# Tuning an antibody against an Smr domain-containing protein

Target, an Smr domain-containing protein from Suillus placidus: MPVAIGSHERPATRAPEVPVAHVVIDPHEDPKSLRLKATQEGDRMGKCFKERNEAKARNEQQRAKELTHRGEAHRVNMMLLDKEASAKIFQENNQDRRNEVDLHGLYVSEARSYFDISVQGARDRKESSLRVIVGKT

Starting antibody Fv: VH: QVQLVQSGSELKKPGASVRISCKASGYTFTHYAINWVRQAPGQGLEWMGWILTSAGVTTYAQAFTGRFVFSLDTSVNTAYLQINSLEAGDTAVYYCARENPLLGNALDYWGQGTLVTVSS VL: QSALTQPPSASGSPGQSVTISCTGTSSDVGRYRLVSWYQQHPGSAPKLIIYEVSRRPSGVPDRFSGSKSGNTASLTVSGLQAEDEADYYCSSYATVFGYVFGGGTKLTVL

Folding the sequences together gives this model.
């Protein structure tokens, strides 16, 4: 059976809890298209969680549980699409750079994460400086 | 410095479950996904999937959907792999590895591996 | 996804150069610069030696080099030393759902 932590009995072959394999990403897909799809998933997630809160207010616990699962599936899809988009943007912007990292085109939270990792990498290489590019054409 | 330390080897019977831990240290755990990689005896490396440590979001390779479950305890910087309903074909070394987004998502640090042996 | 194709073995004498190929598709090796190489000595975990086709992590000697042309990546080990005897795996990241390894190449130092 699955993890010991509070999980219920599951069949011997557990079906995927979330449709994590259901978002389809074309390896050649443009980052803008991936960002649009992520936004659509985020909107669907938000709708599910609003409906969940309404179901909870009406004491409809089974429907609230179903809406929680659906909302989480959309959150997972959104995050996977954004992860793919940010990887493509970063790779396209940083192919041949030395002591420099170009963060344009990334969301603020993504850019912050890439920045923190870049600073640590430069420290590990004992480099004296790191030039950072944000926002431009 | 950066370390991934895995739990010790396991000897199990078919049908049992096992949980492998992977404790990270020396870096900000939530900035790097953890990947799981299997290597059966005398065989090559097989990617199993990953977990985003910032949000607990998982992706499984097709062969590993079902009996394999990734999880986290971020309070102790630890990733887990649970394998349910063990089969003899699950006998392998299981590795956790850190995915570095600045290195093209390459796996820059690896745990030492955990041998799981499944025999009747 | 299919494994990347590597020769099962390669060999060379000390001081020689050996090149190991890694052939994928236009959806992985041929897509972007997301090819890595890992070295694995017997009984040890893999170690990253090349990322983004041709870059070396800190501490990896410059006698390890990488390149690609089309759907084929190559690892070259020059100035071959006894300690280079190991298994070598290529990998390619295609999408968040598509991570593939090559079948591995056993490098023997004669």
């Amino acid at each position: 059976m699955p993890v010991a932590i509070g999980s219920h009995e599951r069949p011997a072959t557990r079906a995927p809890e979330v449709p994590v394999a259901h978002v389809v990403i074309d390896p050649h897909e443009d980052p803008k298209s991936l960002r649009l799809k992520a936004t659509q998933e985020g909107d669907r997630m938000g709708k599910c969680f609003k409906e969940r809160n309404e179901a909870k207010a009406r004491n409809e616990q089974q429907r609230a549980k179903e809406l929680t699962h659906r909302g989480e599936a959309h959150r997972v899809n959104m995050m996977l699409l954004d992860k793919e988009a940010s990887a493509k943007i970063f790779q396209e912007n940083n192919q041949d750079r030395r002591n420099e990292v170009d963060l344009h085109g990334l969301y603020v939270s993504e850019a912050r994460s890439y920045f923190d990792i870049s600073v640590q990498g430069a420290r590990d290489r004992k480099e004296s400086s790191l030039r950072v590019i944000v926002g431009k054409t | 410095q950066v370390q991934l330390v895995q739990s010790g080897s396991e000897l199990k019977k078919p049908g049992a479950s096992v949980r492998i831990s992977c404790k990270a240290s020396g870096y900000t755990f939530t900035h790097y996904a953890i990947n799981w990689v299997r290597q059966a005896p005398g065989q090559g490396l097989e990617w199993m999937g990953w977990i985003l440590t910032s949000a607990g979001v998982t992706t499984y390779a097709q062969a590993f959907t079902g009996r394999f479950v990734f999880s986290l305890d971020t309070s102790v910087n630890t990733a887990y792999l649970q394998i349910n309903s063990l089969e003899a074909g699950d006998t392998a070394v299981y590795y956790c590895a850190r995915e570095n987004p600045l290195l093209g998502n390459a796996l820059d640090y690896w745990g030492q591996g955990t041998l799981v042996t499944v025999s009747s | 996804q299919s494994a990347l194709t590597q020769p099962p073995s390669a060999s060379g004498s000390p001081g020689q150069s050996v090149t190991i190929s890694c052939t994928g598709t236009s959806s992985d090796v041929g897509r972007y610069r997301l090819v890595s190489w890992y070295q694995q000595h017997p009984g040890s975990a893999p170690k990253l030696i090349i990322y983004e086709v041709s870059r070396r992590p800190s501490g990896v000697p410059d006698r390890f080099s990488g390149s690609k042309s089309g759907n084929t990546a190559s690892l070259t080990v020059s100035g071959l030393q006894a300690e280079d005897e190991a298994d070598y795996y290529c990998s390619s990241y295609a999408t968040v759902f598509g991570y593939v390894f090559g079948g591995g190449t056993k490098l023997t130092v004669l």

The site is mostly helical, with flanking loops. The heavy chain meets Met79, Leu80 and Lys83, plus a largely hydrophobic patch of Phe90, Tyr114 and Ile117. The light chain reaches from Val23, Ile25 and Pro27 across Glu84 to Gln95.

H: and L: mark the antibody's heavy and light chains, and unprefixed residues belong to the target. Numbering is sequential along each chain. All structures and binding outcomes here are computed, not measured. Each candidate is built on the current lead, initially the starting antibody, and compared with it.

## Proline at H:102, glutamate at L:93

What happens with proline in place of H:Leu102 and glutamate in place of L:Tyr93? The leucine rests against Phe90, Ile117 and Ser118, while the tyrosine grazes Lys83 and Glu84.

Result: The candidate ranks far lower, with no reliable pose. Proline may distort CDR-H3, or the new glutamate may repel Glu84.

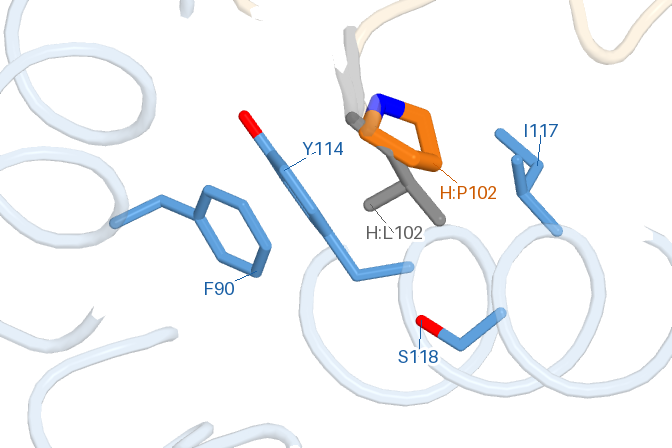
Proline in place of H:Leu102, overlaid on the earlier pose near Phe90 and Ile117, with the old side chain gray, the new one orange and target residues blue. Here and below, any dashes link polar atoms that lie close in one sampled model; the text follows the consensus of the predictions, so the two can differ.

## Isoleucine at H:100, arginine at L:96

How does isoleucine in place of H:Asn100 fare alongside arginine in place of L:Val96? The asparagine brushes Ile117. The valine sits against Leu80, Lys83 and Glu84, and its backbone hydrogen-bonds to Glu84.

Result: Predicted binding is greatly reduced, and the placement is uncertain. A long, positive arginine may fit poorly beside Lys83, though the isoleucine could also be responsible.

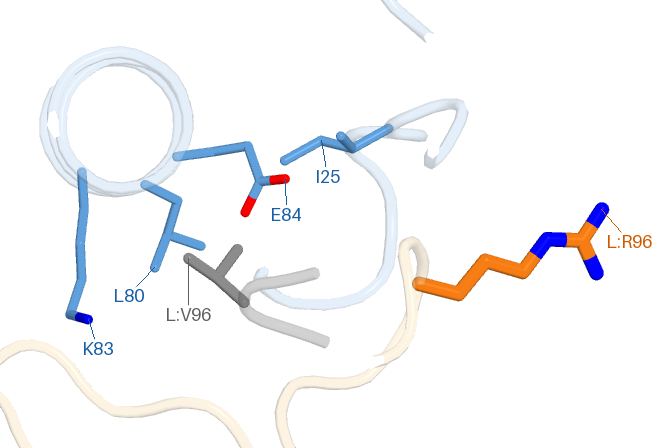
Arginine in place of L:Val96, overlaid on the earlier pose near Leu80, Lys83 and Glu84.

## Isoleucine at H:59, arginine at L:95

What follows from isoleucine in place of H:Thr59 and arginine in place of L:Thr95? The heavy-chain threonine just reaches Leu80; the light-chain one nestles among Ile25, Pro27 and Glu84.

Result: This pair scores far below the lead and yields no dependable pose. Arginine may be too large for the threonine's niche, but neither swap is tested alone.

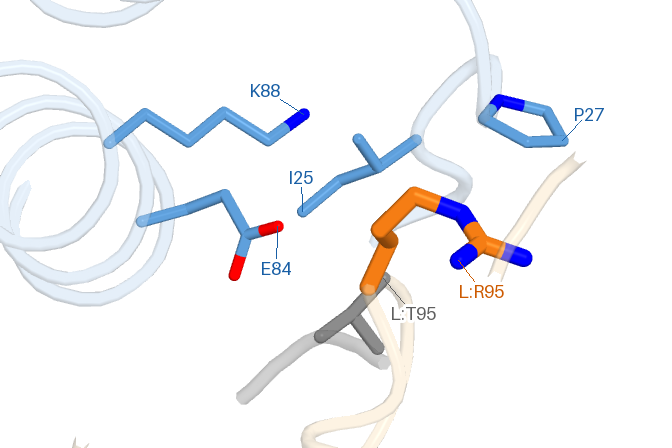
Arginine in place of L:Thr95, with Ile25, Pro27 and Glu84.

## Arginine at H:52, asparagine at L:97

What about arginine in place of H:Leu52 and asparagine in place of L:Phe97? The leucine leans on Lys83, and the phenylalanine covers Val23, Ile25 and Leu80.

Result: The candidate is predicted to bind much more weakly, and its position is unresolved. Arginine could repel Lys83, while small, polar asparagine is a poor substitute for a ring on a hydrophobic surface.

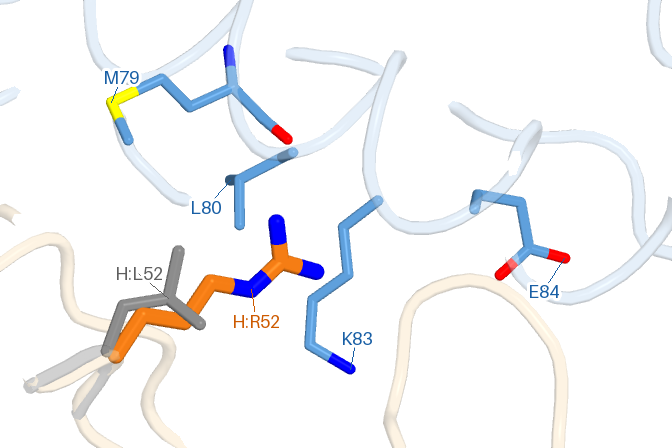
Arginine in place of H:Leu52, overlaid on the earlier pose near Met79 and Lys83.

## Tryptophan at L:52

What does tryptophan in place of L:Glu52 do? This CDR-L2 glutamate has no consistent contact with the target.

Result: Predicted binding is improved, and this becomes the current lead. The tryptophan lies against Phe90, Gln91, Asn94 and Gln95, and L:Arg55 gains a hydrogen bond to the Arg97 backbone. The broad ring probably covers surface that glutamate leaves unused.

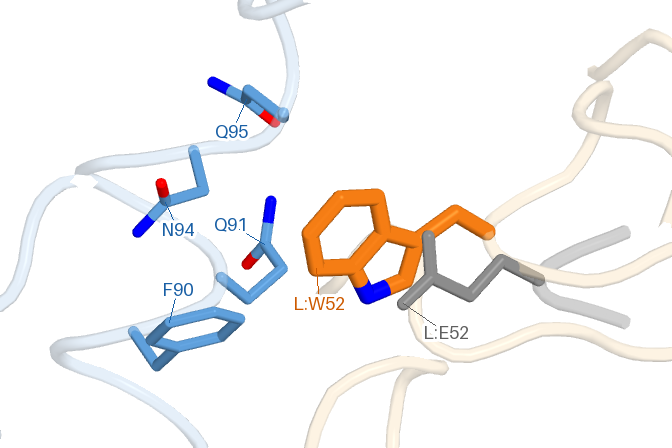
Tryptophan in place of L:Glu52, with Phe90, Gln91, Asn94 and Gln95.

## Proline at H:58, glycine at H:102

How does the lead respond to proline in place of H:Thr58 and glycine in place of H:Leu102? The threonine makes no lasting contact; the leucine now touches Phe90, Tyr114, Ile117 and Ser118.

Result: The candidate ranks lower. Proline reaches Val18, but glycine only skims Phe90 and Ile117, and L:Phe97 loses Leu80. Stripping the side chain from a hydrophobic patch is the likelier cost.

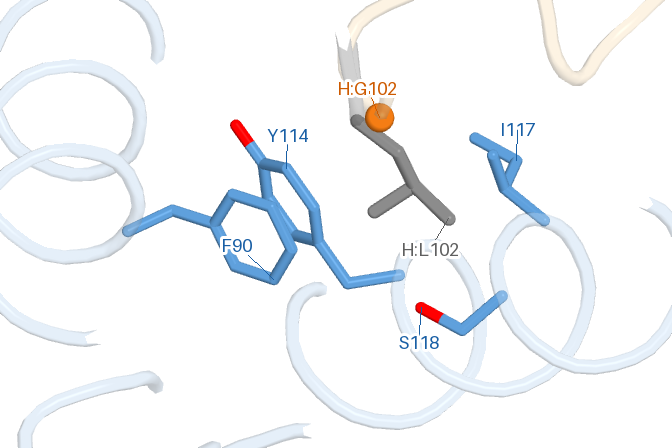
Glycine in place of H:Leu102, with Phe90, Tyr114, Ile117 and Ser118.

## Methionine at H:52, tyrosine at L:98

What comes of methionine in place of H:Leu52 and tyrosine in place of L:Gly98? The leucine contacts Lys83, while the glycine has no regular target partner.

Result: The pair scores above the current lead and replaces it. Methionine keeps Lys83 and adds Met79, plausibly through its longer, flexible chain. Tyrosine finds no lasting contact but could shape CDR-L3, so the credit cannot be divided.

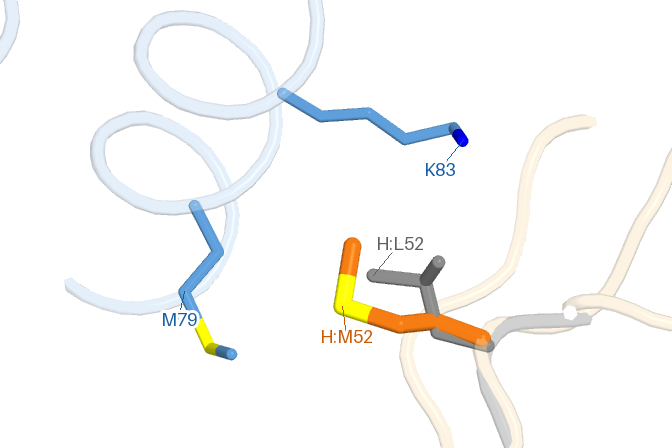
Methionine in place of H:Leu52, with Met79 and Lys83.

## Alanine at H:57

What is the effect of alanine in place of H:Val57? This CDR-H2 valine sits against Val76 and Leu80.

Result: Predicted binding is reduced. Alanine merely brushes Val76 and no longer reaches Leu80, suggesting that valine's extra carbons provide useful hydrophobic contact.

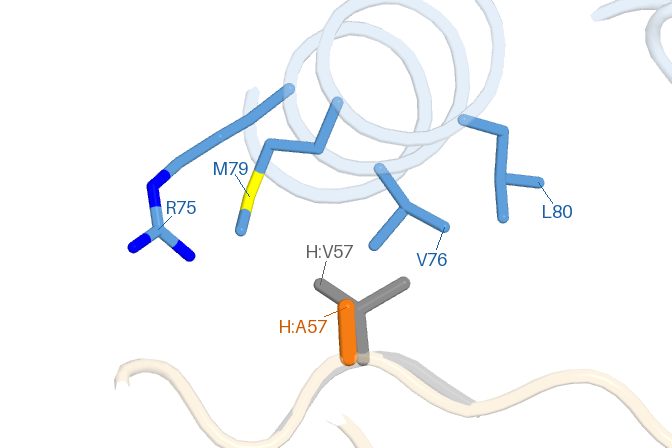
Alanine in place of H:Val57, with Val76, Met79 and Leu80.

## Leucine at L:52, glutamate at L:55

How do leucine in place of L:Trp52 and glutamate in place of L:Arg55 fare? The tryptophan spans Phe90, Gln91, Asn94 and Gln95. The arginine hydrogen-bonds to the backbone of Asn94, Gln95 and Arg97, and lies against the like-charged Arg98.

Result: The candidate ranks far lower, without a trustworthy pose. Glutamate might suit Arg98, but it cannot donate hydrogen bonds as arginine does, and leucine covers less surface than tryptophan. Either loss could matter.

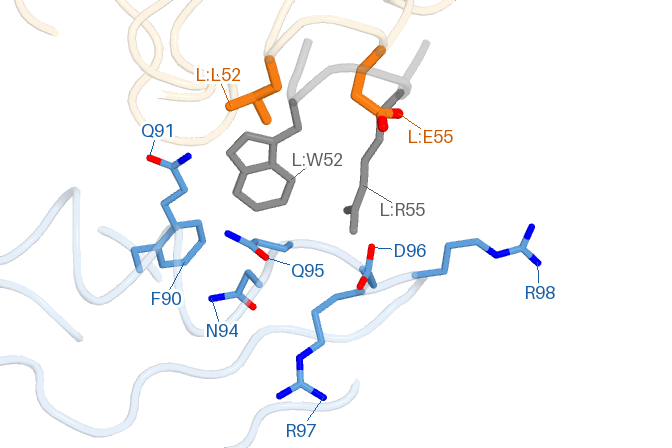
Leucine in place of L:Trp52 and glutamate in place of L:Arg55, with Phe90, Gln95, Arg97 and Arg98.

## Glutamate at H:105

What changes with glutamate in place of H:Asn105? This CDR-H3 asparagine lightly touches Lys83 and Ala87.

Result: The candidate is predicted to bind more tightly and takes over as the current lead. Glutamate forms a salt bridge with Lys83, which also pairs with H:Glu99. Its added reach and negative charge probably explain the gain.

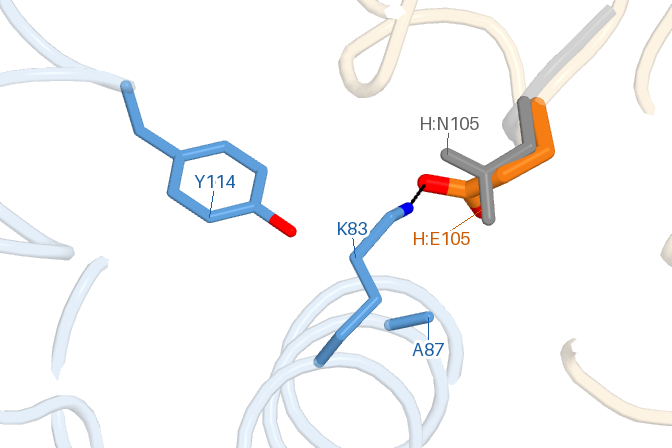
Glutamate in place of H:Asn105, with Lys83 and Ala87.

## Histidine at L:33, tryptophan at L:95

What happens with histidine in place of L:Arg33 and tryptophan in place of L:Thr95? The arginine touches Gln95; the threonine contacts Ile25, Pro27 and Glu84.

Result: Predicted binding is sharply reduced, and the antibody shifts. Histidine grazes Gln91 and Gln95, while the new tryptophan keeps only Pro27. Elsewhere, H:Met52 loses Met79, L:Trp52 loses Gln91, and L:Ser27 loses a hydrogen bond to His28. The bulky ring may push the interface out of register.

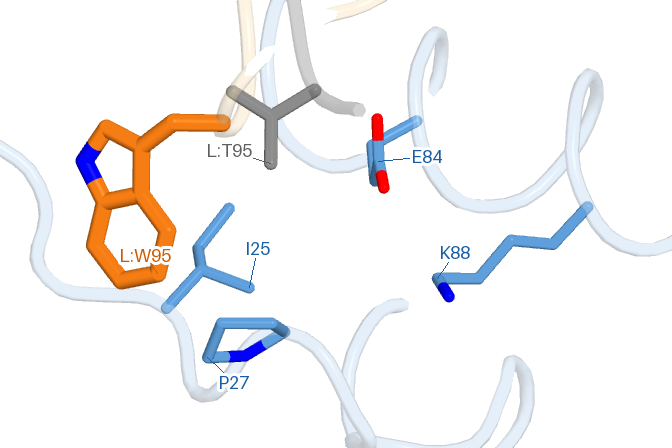
Tryptophan in place of L:Thr95, with Ile25, Pro27 and Glu84.

## Proline at H:58

What does proline in place of H:Thr58 do alone? The threonine has no persistent target contact.

Result: Predicted binding is essentially unchanged, and the lead stays. Proline meets Val18 and L:Phe97 gains Ala21, but H:Val57 loses Leu80, so the changes may cancel. This points to H:Gly102 as the cause of the earlier pair's drop, although the lead has since changed.

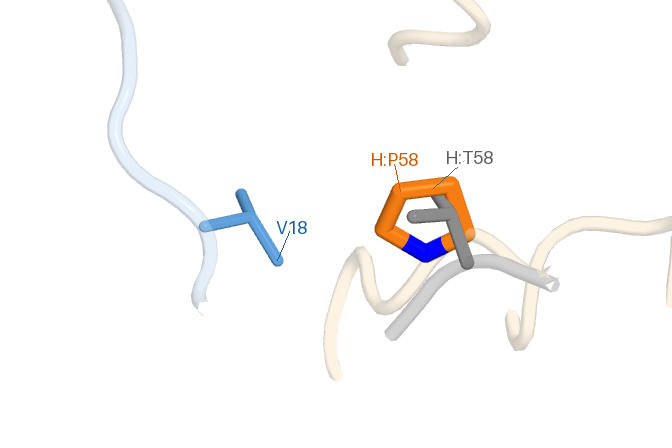
Proline in place of H:Thr58 near Val18, with the old binder overlaid on the new pose.

## Glutamate at L:95

How does glutamate in place of L:Thr95 fare? The threonine lies between Ile25, Pro27 and Glu84.

Result: It scores far below the lead, with no credible pose. Here the loss belongs to this position alone. Repulsion from Glu84 may contribute, but the candidates carrying arginine or tryptophan also fall, so a need for a small side chain fits them all better.

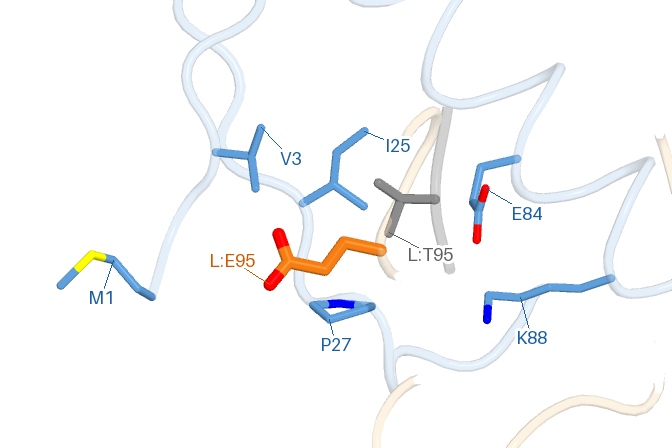
Glutamate in place of L:Thr95, with Ile25, Pro27 and Glu84.

## Tryptophan at L:95, glutamate at L:96

What about tryptophan in place of L:Thr95 and glutamate in place of L:Val96? These neighbors together contact Ile25, Pro27, Leu80, Lys83 and Glu84, with the valine's backbone hydrogen-bonded to Glu84.

Result: The candidate ranks far lower and cannot be placed reliably. Candidates with either charge at L:96 have now dropped, consistent with a preference for a compact, nonpolar residue, though neither swap is isolated.

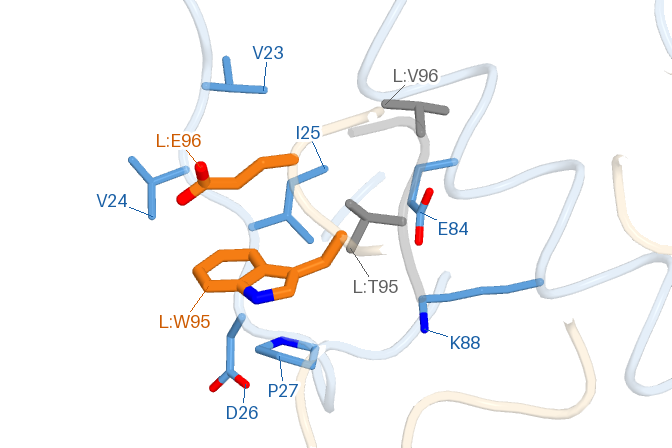
Tryptophan in place of L:Thr95 and glutamate in place of L:Val96, with Ile25, Pro27 and Glu84.

## Isoleucine at H:102, glycine at L:33

What follows from isoleucine in place of H:Leu102 and glycine in place of L:Arg33? The leucine touches Phe90, Tyr114, Ile117 and Ser118, and the arginine touches Gln95.

Result: The candidate ranks about level with the lead, which stays. Isoleucine keeps the same partners, as suits its similar size and hydrophobicity. Glycine gives up Gln95 and only brushes Gln91, so the arginine may be dispensable, unless new contacts such as L:Ser26 with His28 compensate.

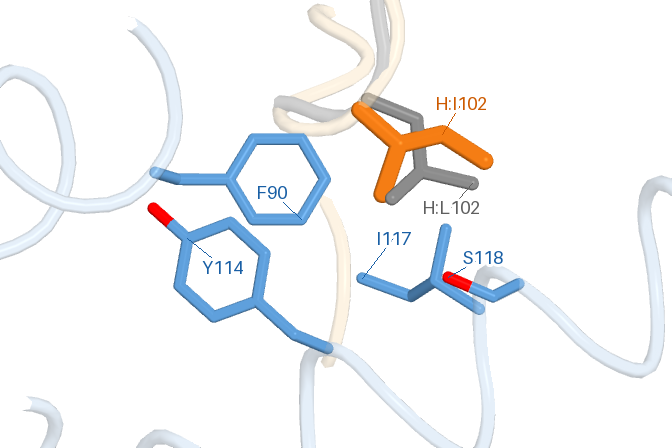
Isoleucine in place of H:Leu102, with Phe90, Tyr114, Ile117 and Ser118.

## The overall best design

The best design carries L:Trp52, H:Met52, L:Tyr98 and H:Glu105. It ranks far above the starting antibody, with a confidently predicted interface.

Its sequence: VH: QVQLVQSGSELKKPGASVRISCKASGYTFTHYAINWVRQAPGQGLEWMGWIMTSAGVTTYAQAFTGRFVFSLDTSVNTAYLQINSLEAGDTAVYYCARENPLLGEALDYWGQGTLVTVSS VL: QSALTQPPSASGSPGQSVTISCTGTSSDVGRYRLVSWYQQHPGSAPKLIIYWVSRRPSGVPDRFSGSKSGNTASLTVSGLQAEDEADYYCSSYATVFYYVFGGGTKLTVL

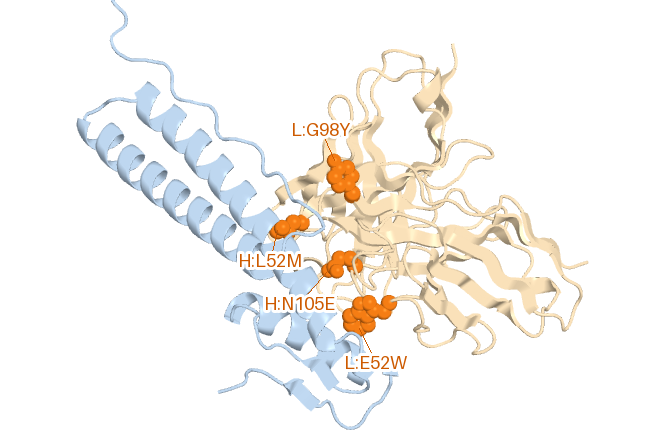
The final complex, with the target pale blue, the binder pale orange and side chains that differ from the start as orange spheres.

## What this target wants

The predictions favor negative charge around Lys83, supplied by H:Glu99 and H:Glu105, and a broad aromatic ring at L:52 over Phe90, Gln91 and Asn94. They also favor hydrophobic cover: valine at H:57 for Val76 and Leu80, leucine or isoleucine at H:102 for Phe90, Tyr114 and Ile117, and probably methionine at H:52 for Met79.

CDR-L3 appears the least forgiving loop, with small L:Thr95 best kept beside Ile25, Pro27 and Glu84. Evidence from paired swaps also supports keeping L:Val96, L:Phe97 and the backbone hydrogen bonds of L:Arg55.

The changes to avoid, by these predictions, are bulk or charge at L:95 and L:96, shrinking H:57 or H:102, and probably placing arginine beside Lys83.